# Editing a minibinder against DNA-3-methyladenine glycosylase II

The target is DNA-3-methyladenine glycosylase II from Ferrimicrobium.

Target sequence: MADFYRNYGLPRLYRDSFDPGRSGGHTEQDAFGFLVETLVYQQLSGSSARAILERLDAATGLRAETVAVLTPEELRRIGLSGPKIKTLDRLCRSVSAAQLSQLASLDDASVRAFIEGLYGFGSWSADMFLMFHLQRFDIWPVGDLAMRRSVQRHLSGSVPLLLPELIEHGEQYRPFRSLAAWYFWADDHAQA

Starting binder sequence: NERLEKMLESFKKLAEEETKRFYEMIEKGEEGYSDGQEYFREKHFVKTPENFIQQLKEEIEKN

Structure prediction before any mutation:
Amino acid sequence: MADFYRNYGLPRLYRDSFDPGRSGGHTEQDAFGFLVETLVYQQLSGSSARAILERLDAATGLRAETVAVLTPEELRRIGLSGPKIKTLDRLCRSVSAAQLSQLASLDDASVRAFIEGLYGFGSWSADMFLMFHLQRFDIWPVGDLAMRRSVQRHLSGSVPLLLPELIEHGEQYRPFRSLAAWYFWADDHAQA
Amino acid sequence: NERLEKMLESFKKLAEEETKRFYEMIEKGEEGYSDGQEYFREKHFVKTPENFIQQLKEEIEKN
């Protein structure tokens, strides 16, 4: 375990990049920034989303109180679409520091329900928050296309994998479904 | 227990391979993934701190 850090330490360049989602953080500040990041990265190329997030971070530090005071016009100049501006406004109005700081203490189902209850946030955002921000071990991200493709290949079926079949297949990996998902994601990359 | 140990070894190898892949992409100056969600996932996977690995090892040792 200790050797992972020595073998794979992050280069200083990557650690110093514009990445607002800091690892290991469970503060309301880190949680809010992570949710904003999931919003920004949806339905965009990686480079477009990165540029937008950099501008938003530079303007706000991804703090809820600072994001909340930006006008729609300022957010459009940063590059956010109208739907994303609406979602961001609703996020700022609907979450409190107390709620965000409590998420790390909740079970997976309760966190999922909270995040999926936020306007414009869905299962992918909840899965990412649980898996990477809260580092939960037993998340089976059924809405992820890359995972679905990889699982289908392993079952050797030419028939499309149905959602109930994907869900049932994950049951064998309890209580470490997150790790199984990471394996399937890595396998999907190898096939690309 | 043996299954859990295999999962830990597979995870260690997976983390090694994905971290190398991500750094090679960045070093080449590629804007990376055409899919922002894939870039998001890889970025956060690479940034997984050593405490996640330690927590996983502790969880496996409980069994």

All structures and binding outcomes here are computed predictions, not laboratory measurements.

## Mutant 1

The binder's Tyr23 touches target Leu10, Pro11 and Tyr14, its Gln37 rests on target Trp124, and its Lys43 forms a salt bridge with target Glu37. Does changing Tyr23 to Ile, Gln37 to Met and Lys43 to His leave affinity intact?

No, predicted affinity drops sharply. No reliable pose emerges to show which edit is responsible. The starting binder remains the parent sequence, the best design so far and the one that receives new edits.

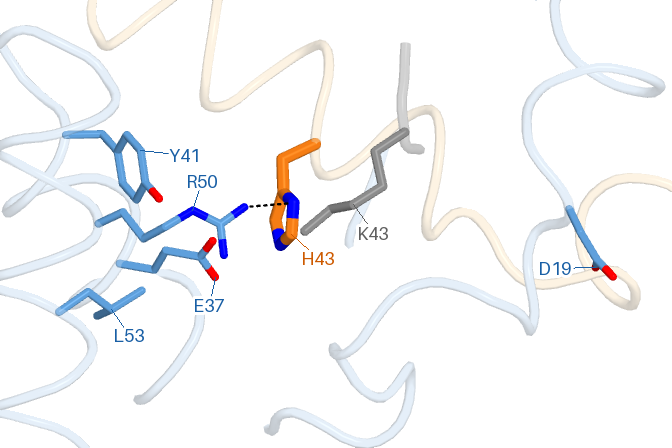
Binder Lys43 to His, with the old side chain gray, the new one orange, and target residues including Glu37 and Tyr41 blue. Dashes in these pictures mark polar contacts in a single prediction; a bond that most other predictions lack is treated as absent in the text.

## Mutant 2

In the binder's second helix, Arg41 pairs with target Asp144 and lies against target Trp185, while Glu59 grazes target Phe137. Does changing Arg41 to Pro and Glu59 to Gln affect binding?

It seems to: modelled binding weakens greatly, and both edits are dropped. The pose is uncertain, but proline cannot form the salt bridge and probably distorts the helix.

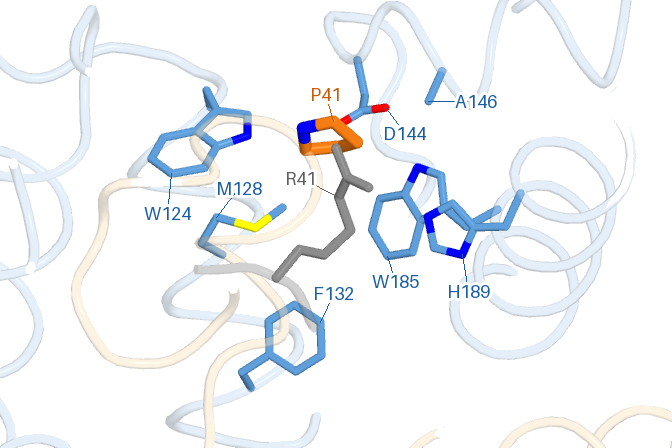
Binder Arg41 to Pro, overlaid on the parent's pose near target Asp144 and Trp185.

## Mutant 3

Binder Tyr39 touches target Tyr41 and Gly46, binder Lys43 pairs with target Glu37, and binder Asn51 brushes target Gln135. Would Tyr39 to Asn, Lys43 to Thr and Asn51 to His compromise the binder's hold?

Yes, the hold is predicted to loosen, so the parent sequence stays. Losing the broad aromatic surface of Tyr39 may contribute, though there is no dependable structure to confirm it.

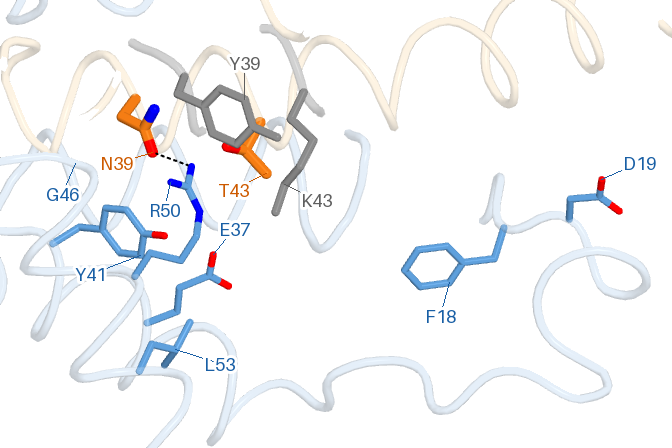
Binder Tyr39 to Asn and Lys43 to Thr, with target Glu37, Tyr41 and Gly46.

## Mutant 4

Binder Lys43 bridges to target Glu37, while binder Ile53 scarcely reaches target Met1. Where does a mutant with Lys43 to Tyr and Ile53 to Lys land relative to the parent sequence?

Far below it in the prediction, so neither edit is kept. With the pose unresolved, contacts do not explain the drop. One possibility is that a charge at position 53 disturbs the binder's own hydrophobic packing.

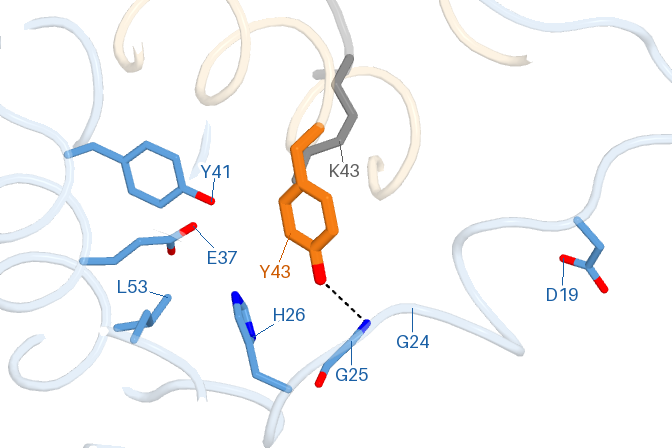
Binder Lys43 to Tyr, with target His26, Glu37 and Tyr41.

## Mutant 5

Glu31, in the binder's loop, forms a salt bridge with target Arg50, and Phe45, in its second helix, leans on target Trp182. What affinity change is expected from Glu31 to Asp and Phe45 to Gln?

A large predicted increase, making this the new parent sequence. The pose shifts, and binder Asp31 gives up the bridge and only skims target Ser47. Binder Gln45 touches target Phe132, Trp182 and Trp185, and binder Arg41 also reaches target Met128. A slim, flexible glutamine may fit among these aromatic rings better than a rigid phenyl group, although either edit could drive the gain.

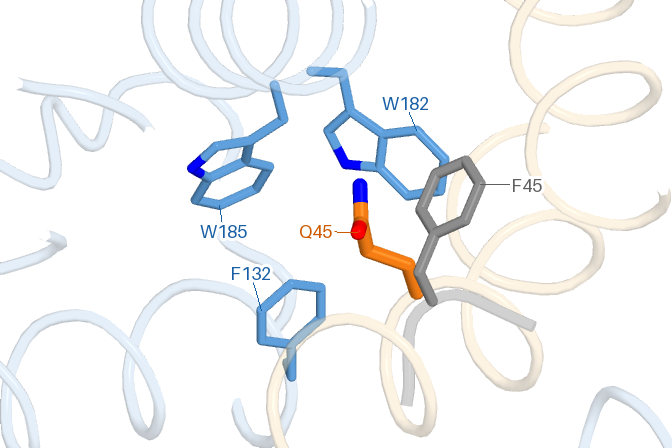
Binder Phe45 to Gln, with target Phe132, Trp182 and Trp185.

## Mutant 6

Ser10, in the binder's first helix, hydrogen-bonds to target Tyr183, and binder Gln45 sits in that aromatic cluster. Do Ser10 to Ala and Gln45 to Glu leave affinity intact?

No, computed affinity falls steeply, and the edits are discarded. The binder cannot be placed reliably. Alanine lacks the bonding hydroxyl, and burying a charged glutamate among aromatic rings is probably costly.

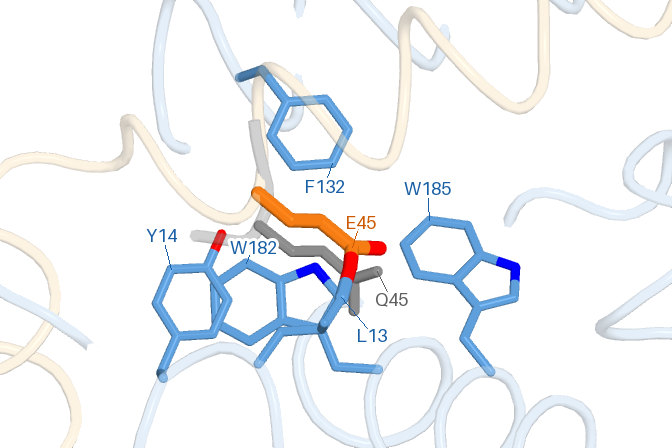
Binder Gln45 to Glu, with target Phe132, Trp182 and Trp185.

## Mutant 7

Binder Ile26 touches target Tyr14, and binder Asn51 grazes target Gln135. Binder Gln37 lies against target Gln42 and Trp124 and shares a backbone hydrogen bond with target Tyr41. Do Ile26 to Asp, Gln37 to Glu and Asn51 to Ser affect binding?

They seem to: predicted binding is much weaker, and the parent sequence stands. No clear pose results. Both new carboxylates replace neutral side chains that touched aromatic rings, where shedding water may be unfavorable.

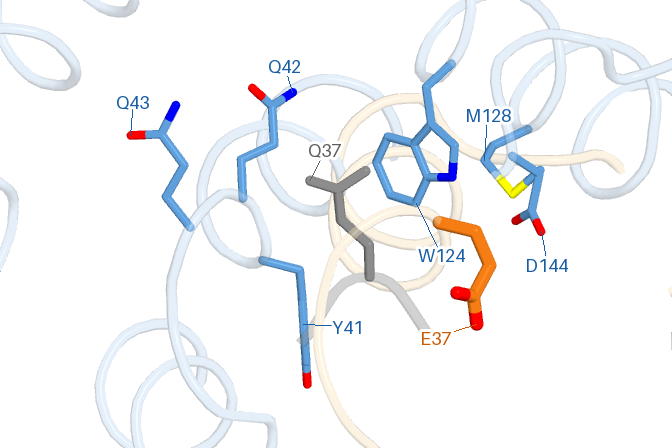
Binder Gln37 to Glu, overlaid on the parent's pose near target Tyr41, Gln42 and Trp124.

## Mutant 8

Binder Ser34 brushes target Ser45, and binder Glu50 has no lasting target contact. Binder Lys43 pairs with target Glu37 and also contacts target Phe18 and Tyr41. Would Ser34 to Gln, Lys43 to Tyr and Glu50 to Leu compromise the hold?

Unlikely; the modelled hold stays about the same, and the edits are not adopted. Binder Gln34 makes a backbone hydrogen bond with target Gly46. Binder Tyr43 and Leu50 find no steady partner, and binder His44 loses its packing against target Glu37. The salt bridge appears dispensable here, or else the new bond compensates.

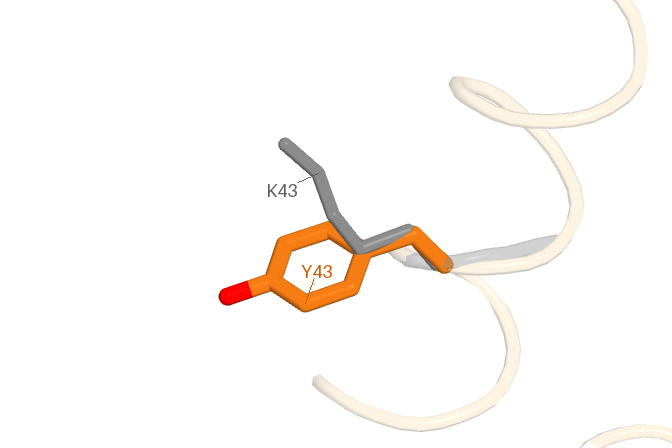
Binder Lys43 to Tyr, with the parent overlaid on the new pose and no target residue near enough to draw.

## Mutant 9

Binder Glu18 contacts target Ala186 and His189, binder Phe52 lies against target Gln135, Phe137 and Leu179, and binder Glu59 touches target Phe137. Where does a mutant with Glu18 to Arg, Phe52 to Tyr and Glu59 to Val land relative to the parent sequence?

Above it in predicted binding, so it becomes the parent sequence. In a shifted pose, binder Tyr52 keeps the old contacts, adds target Trp182 and hydrogen-bonds to the backbone of target Met131. Binder Arg18 retains the same partners, and binder Val59 meets target Phe18. Binder Glu38 gains a hydrogen bond to target His189, while binder Leu14 leaves target Ala186. The tyrosine hydroxyl plausibly anchors an already well-packed ring, but its contribution is not isolated.

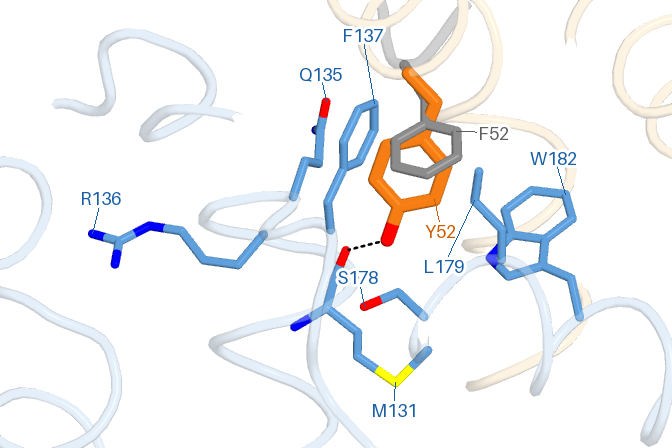
Binder Phe52 to Tyr, with the parent overlaid on the new pose near target Met131, Phe137, Leu179 and Trp182.

## Mutant 10

Binder Gln37 still contacts target Tyr41, Gln42 and Trp124, and binder Asn51 now hydrogen-bonds to target Gln135. What affinity change is expected from Gln37 to Glu and Asn51 to Ser?

A large predicted decrease, so neither is kept. The pose is again uncertain, this time with binder Ile26 unchanged. Glutamate may suit the target's Trp124 surface poorly, and serine may be too short to reach target Gln135.

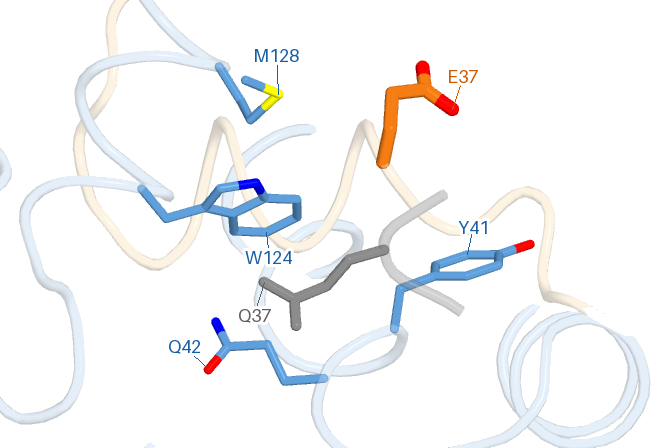
Binder Gln37 to Glu, overlaid on the parent's pose near target Gln42, Trp124 and Met128.

## Mutant 11

Binder Phe40 nestles among target Phe34, Glu37, Thr38, Tyr41, Trp124 and Met128. Binder Arg21 hydrogen-bonds to target His189, and binder Lys43 pairs with target Glu37. Do Arg21 to Lys, Phe40 to Ile and Lys43 to Arg leave affinity intact?

No, predicted affinity drops heavily, and the parent sequence is retained. There is no trustworthy pose. Two edits preserve a positive charge, so suspicion falls on isoleucine, which probably cannot fill the pocket as a flat ring does.

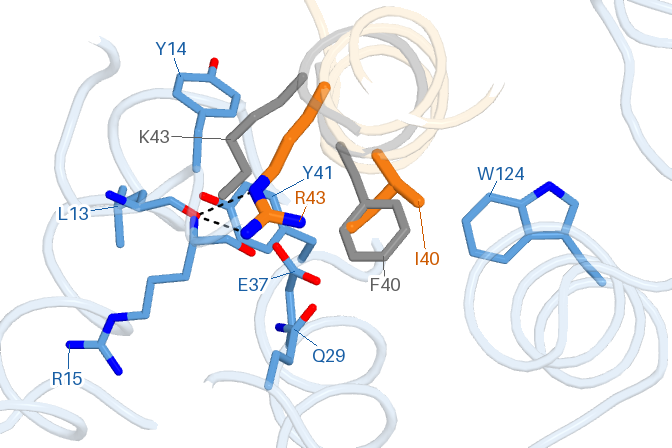
Binder Phe40 to Ile and Lys43 to Arg, with target Glu37, Tyr41 and Trp124.

## Mutant 12

Binder Leu14 rests on target Trp182 and Tyr183, binder Lys28 has no stable target partner, and binder Phe40 fills its pocket. Do Leu14 to Phe, Lys28 to Met and Phe40 to Asp affect binding?

They seem to: computed binding weakens severely, and all are dropped. The pose is unresolved. Aspartate would put a small, charged group in a largely hydrophobic pocket, and a ring at position 14 might add crowding.

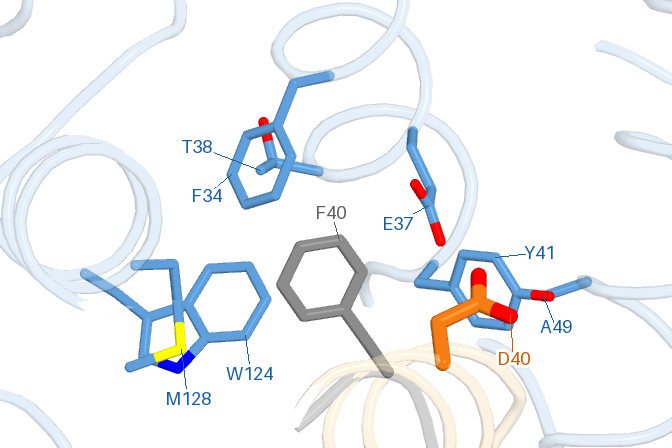
Binder Phe40 to Asp, overlaid on the parent's pose near target Phe34, Tyr41, Trp124 and Met128.

## Mutant 13

Binder Arg18 contacts target Ala186 and His189, binder Asp35 skims target Leu44, Ser45 and Gly46, and binder Gln45 touches target Phe132 and Trp182. Would Arg18 to Lys, Asp35 to Ser and Gln45 to Asn compromise the hold?

Yes, the predicted hold is far weaker, so the parent sequence stays. Binder Lys18 lacks the hydrogen bond to target His189, binder Ser35 remains peripheral, and binder Asn45 trades packing against target Trp182 for a hydrogen bond. The pose shifts, and despite some new contacts, binder Tyr33, Glu38 and Gln55 lose hydrogen bonds to the target. The shorter side chains may seat the binder less well.

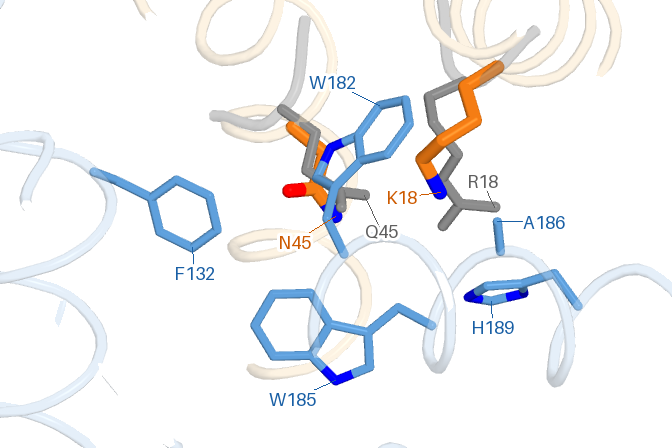
Binder Gln45 to Asn and Arg18 to Lys, with target Phe132, Trp182, Ala186 and His189.

## Mutant 14

Binder Gln45 lies against target Phe132 and Trp182, and binder Tyr52 bonds to the backbone of target Met131. Where does a mutant with Gln45 to Met and Tyr52 to Leu land relative to the parent sequence?

Far below it in the prediction, and it is set aside. Binder Met45 touches target Phe132, Trp182 and Trp185, while binder Leu52 keeps the ring's packing partners but loses the hydrogen bond. As the pose shifts, packing is gained elsewhere, but binder Ser10 and Phe11 lose hydrogen bonds to target Tyr183. Extra nonpolar contact apparently cannot replace these polar anchors.

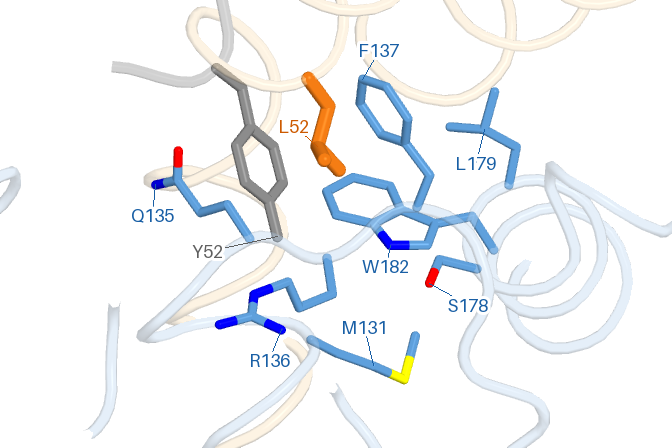
Binder Tyr52 to Leu, with target Met131, Phe137, Leu179 and Trp182.

## Mutant 15

Binder Arg3 only grazes target Gly9, while binder Gln37 contacts target Tyr41, Gln42 and Trp124. What affinity change is expected from Arg3 to Glu and Gln37 to Glu?

A large computed decrease, so neither edit is carried forward. No reliable pose emerges. Every mutant with glutamate at binder position 37 fares much worse, which suggests that the charge is unwelcome, although that edit is never made alone.

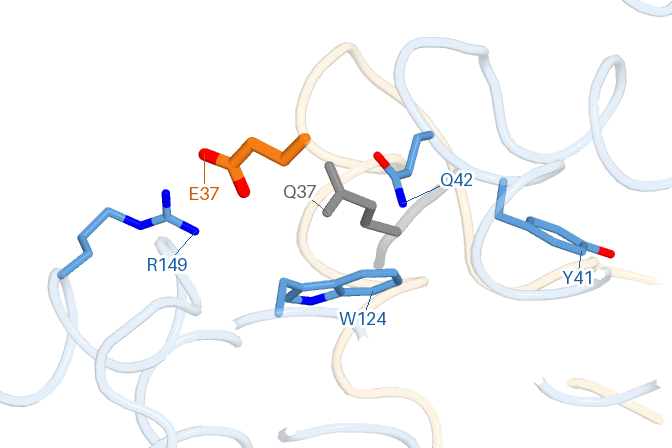
Binder Gln37 to Glu, overlaid on the parent's pose near target Tyr41, Gln42 and Trp124.

## What the target wants from a binder

The best design is mutant 9, predicted to bind far better than the start. It carries Glu18 to Arg, Glu31 to Asp, Phe45 to Gln, Phe52 to Tyr and Glu59 to Val.

Final binder sequence: NERLEKMLESFKKLAEERTKRFYEMIEKGEDGYSDGQEYFREKHQVKTPENYIQQLKEVIEKN

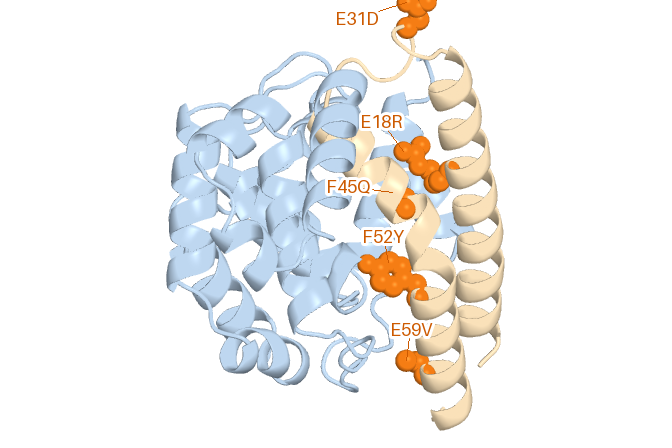
The final complex, with the target pale blue, the binder pale orange, and side chains that differ from the start as orange spheres.

Because the edits come in groups, preferences at single positions are inferences. The binder's second helix carries most of the interface. There the predictions favor phenylalanine at 40 for the pocket beside target Trp124, arginine at 41 opposite target Asp144, and neutral glutamines at 37 and 45 against aromatic surfaces. At 52 they favor tyrosine, which both packs and reaches the backbone of target Met131.

On the binder's first helix, they favor a hydroxyl at 10 for target Tyr183, leucine at 14 against target Trp182, and long hydrogen-bonding side chains at 18 and 21 for target His189. The salt bridges from binder positions 31 and 43 appear less important.

The predictions argue against negative charge at binder positions 37, 40 and 45, proline within the second helix, smaller side chains at 40, and trading hydrogen bonds for hydrophobic contact alone.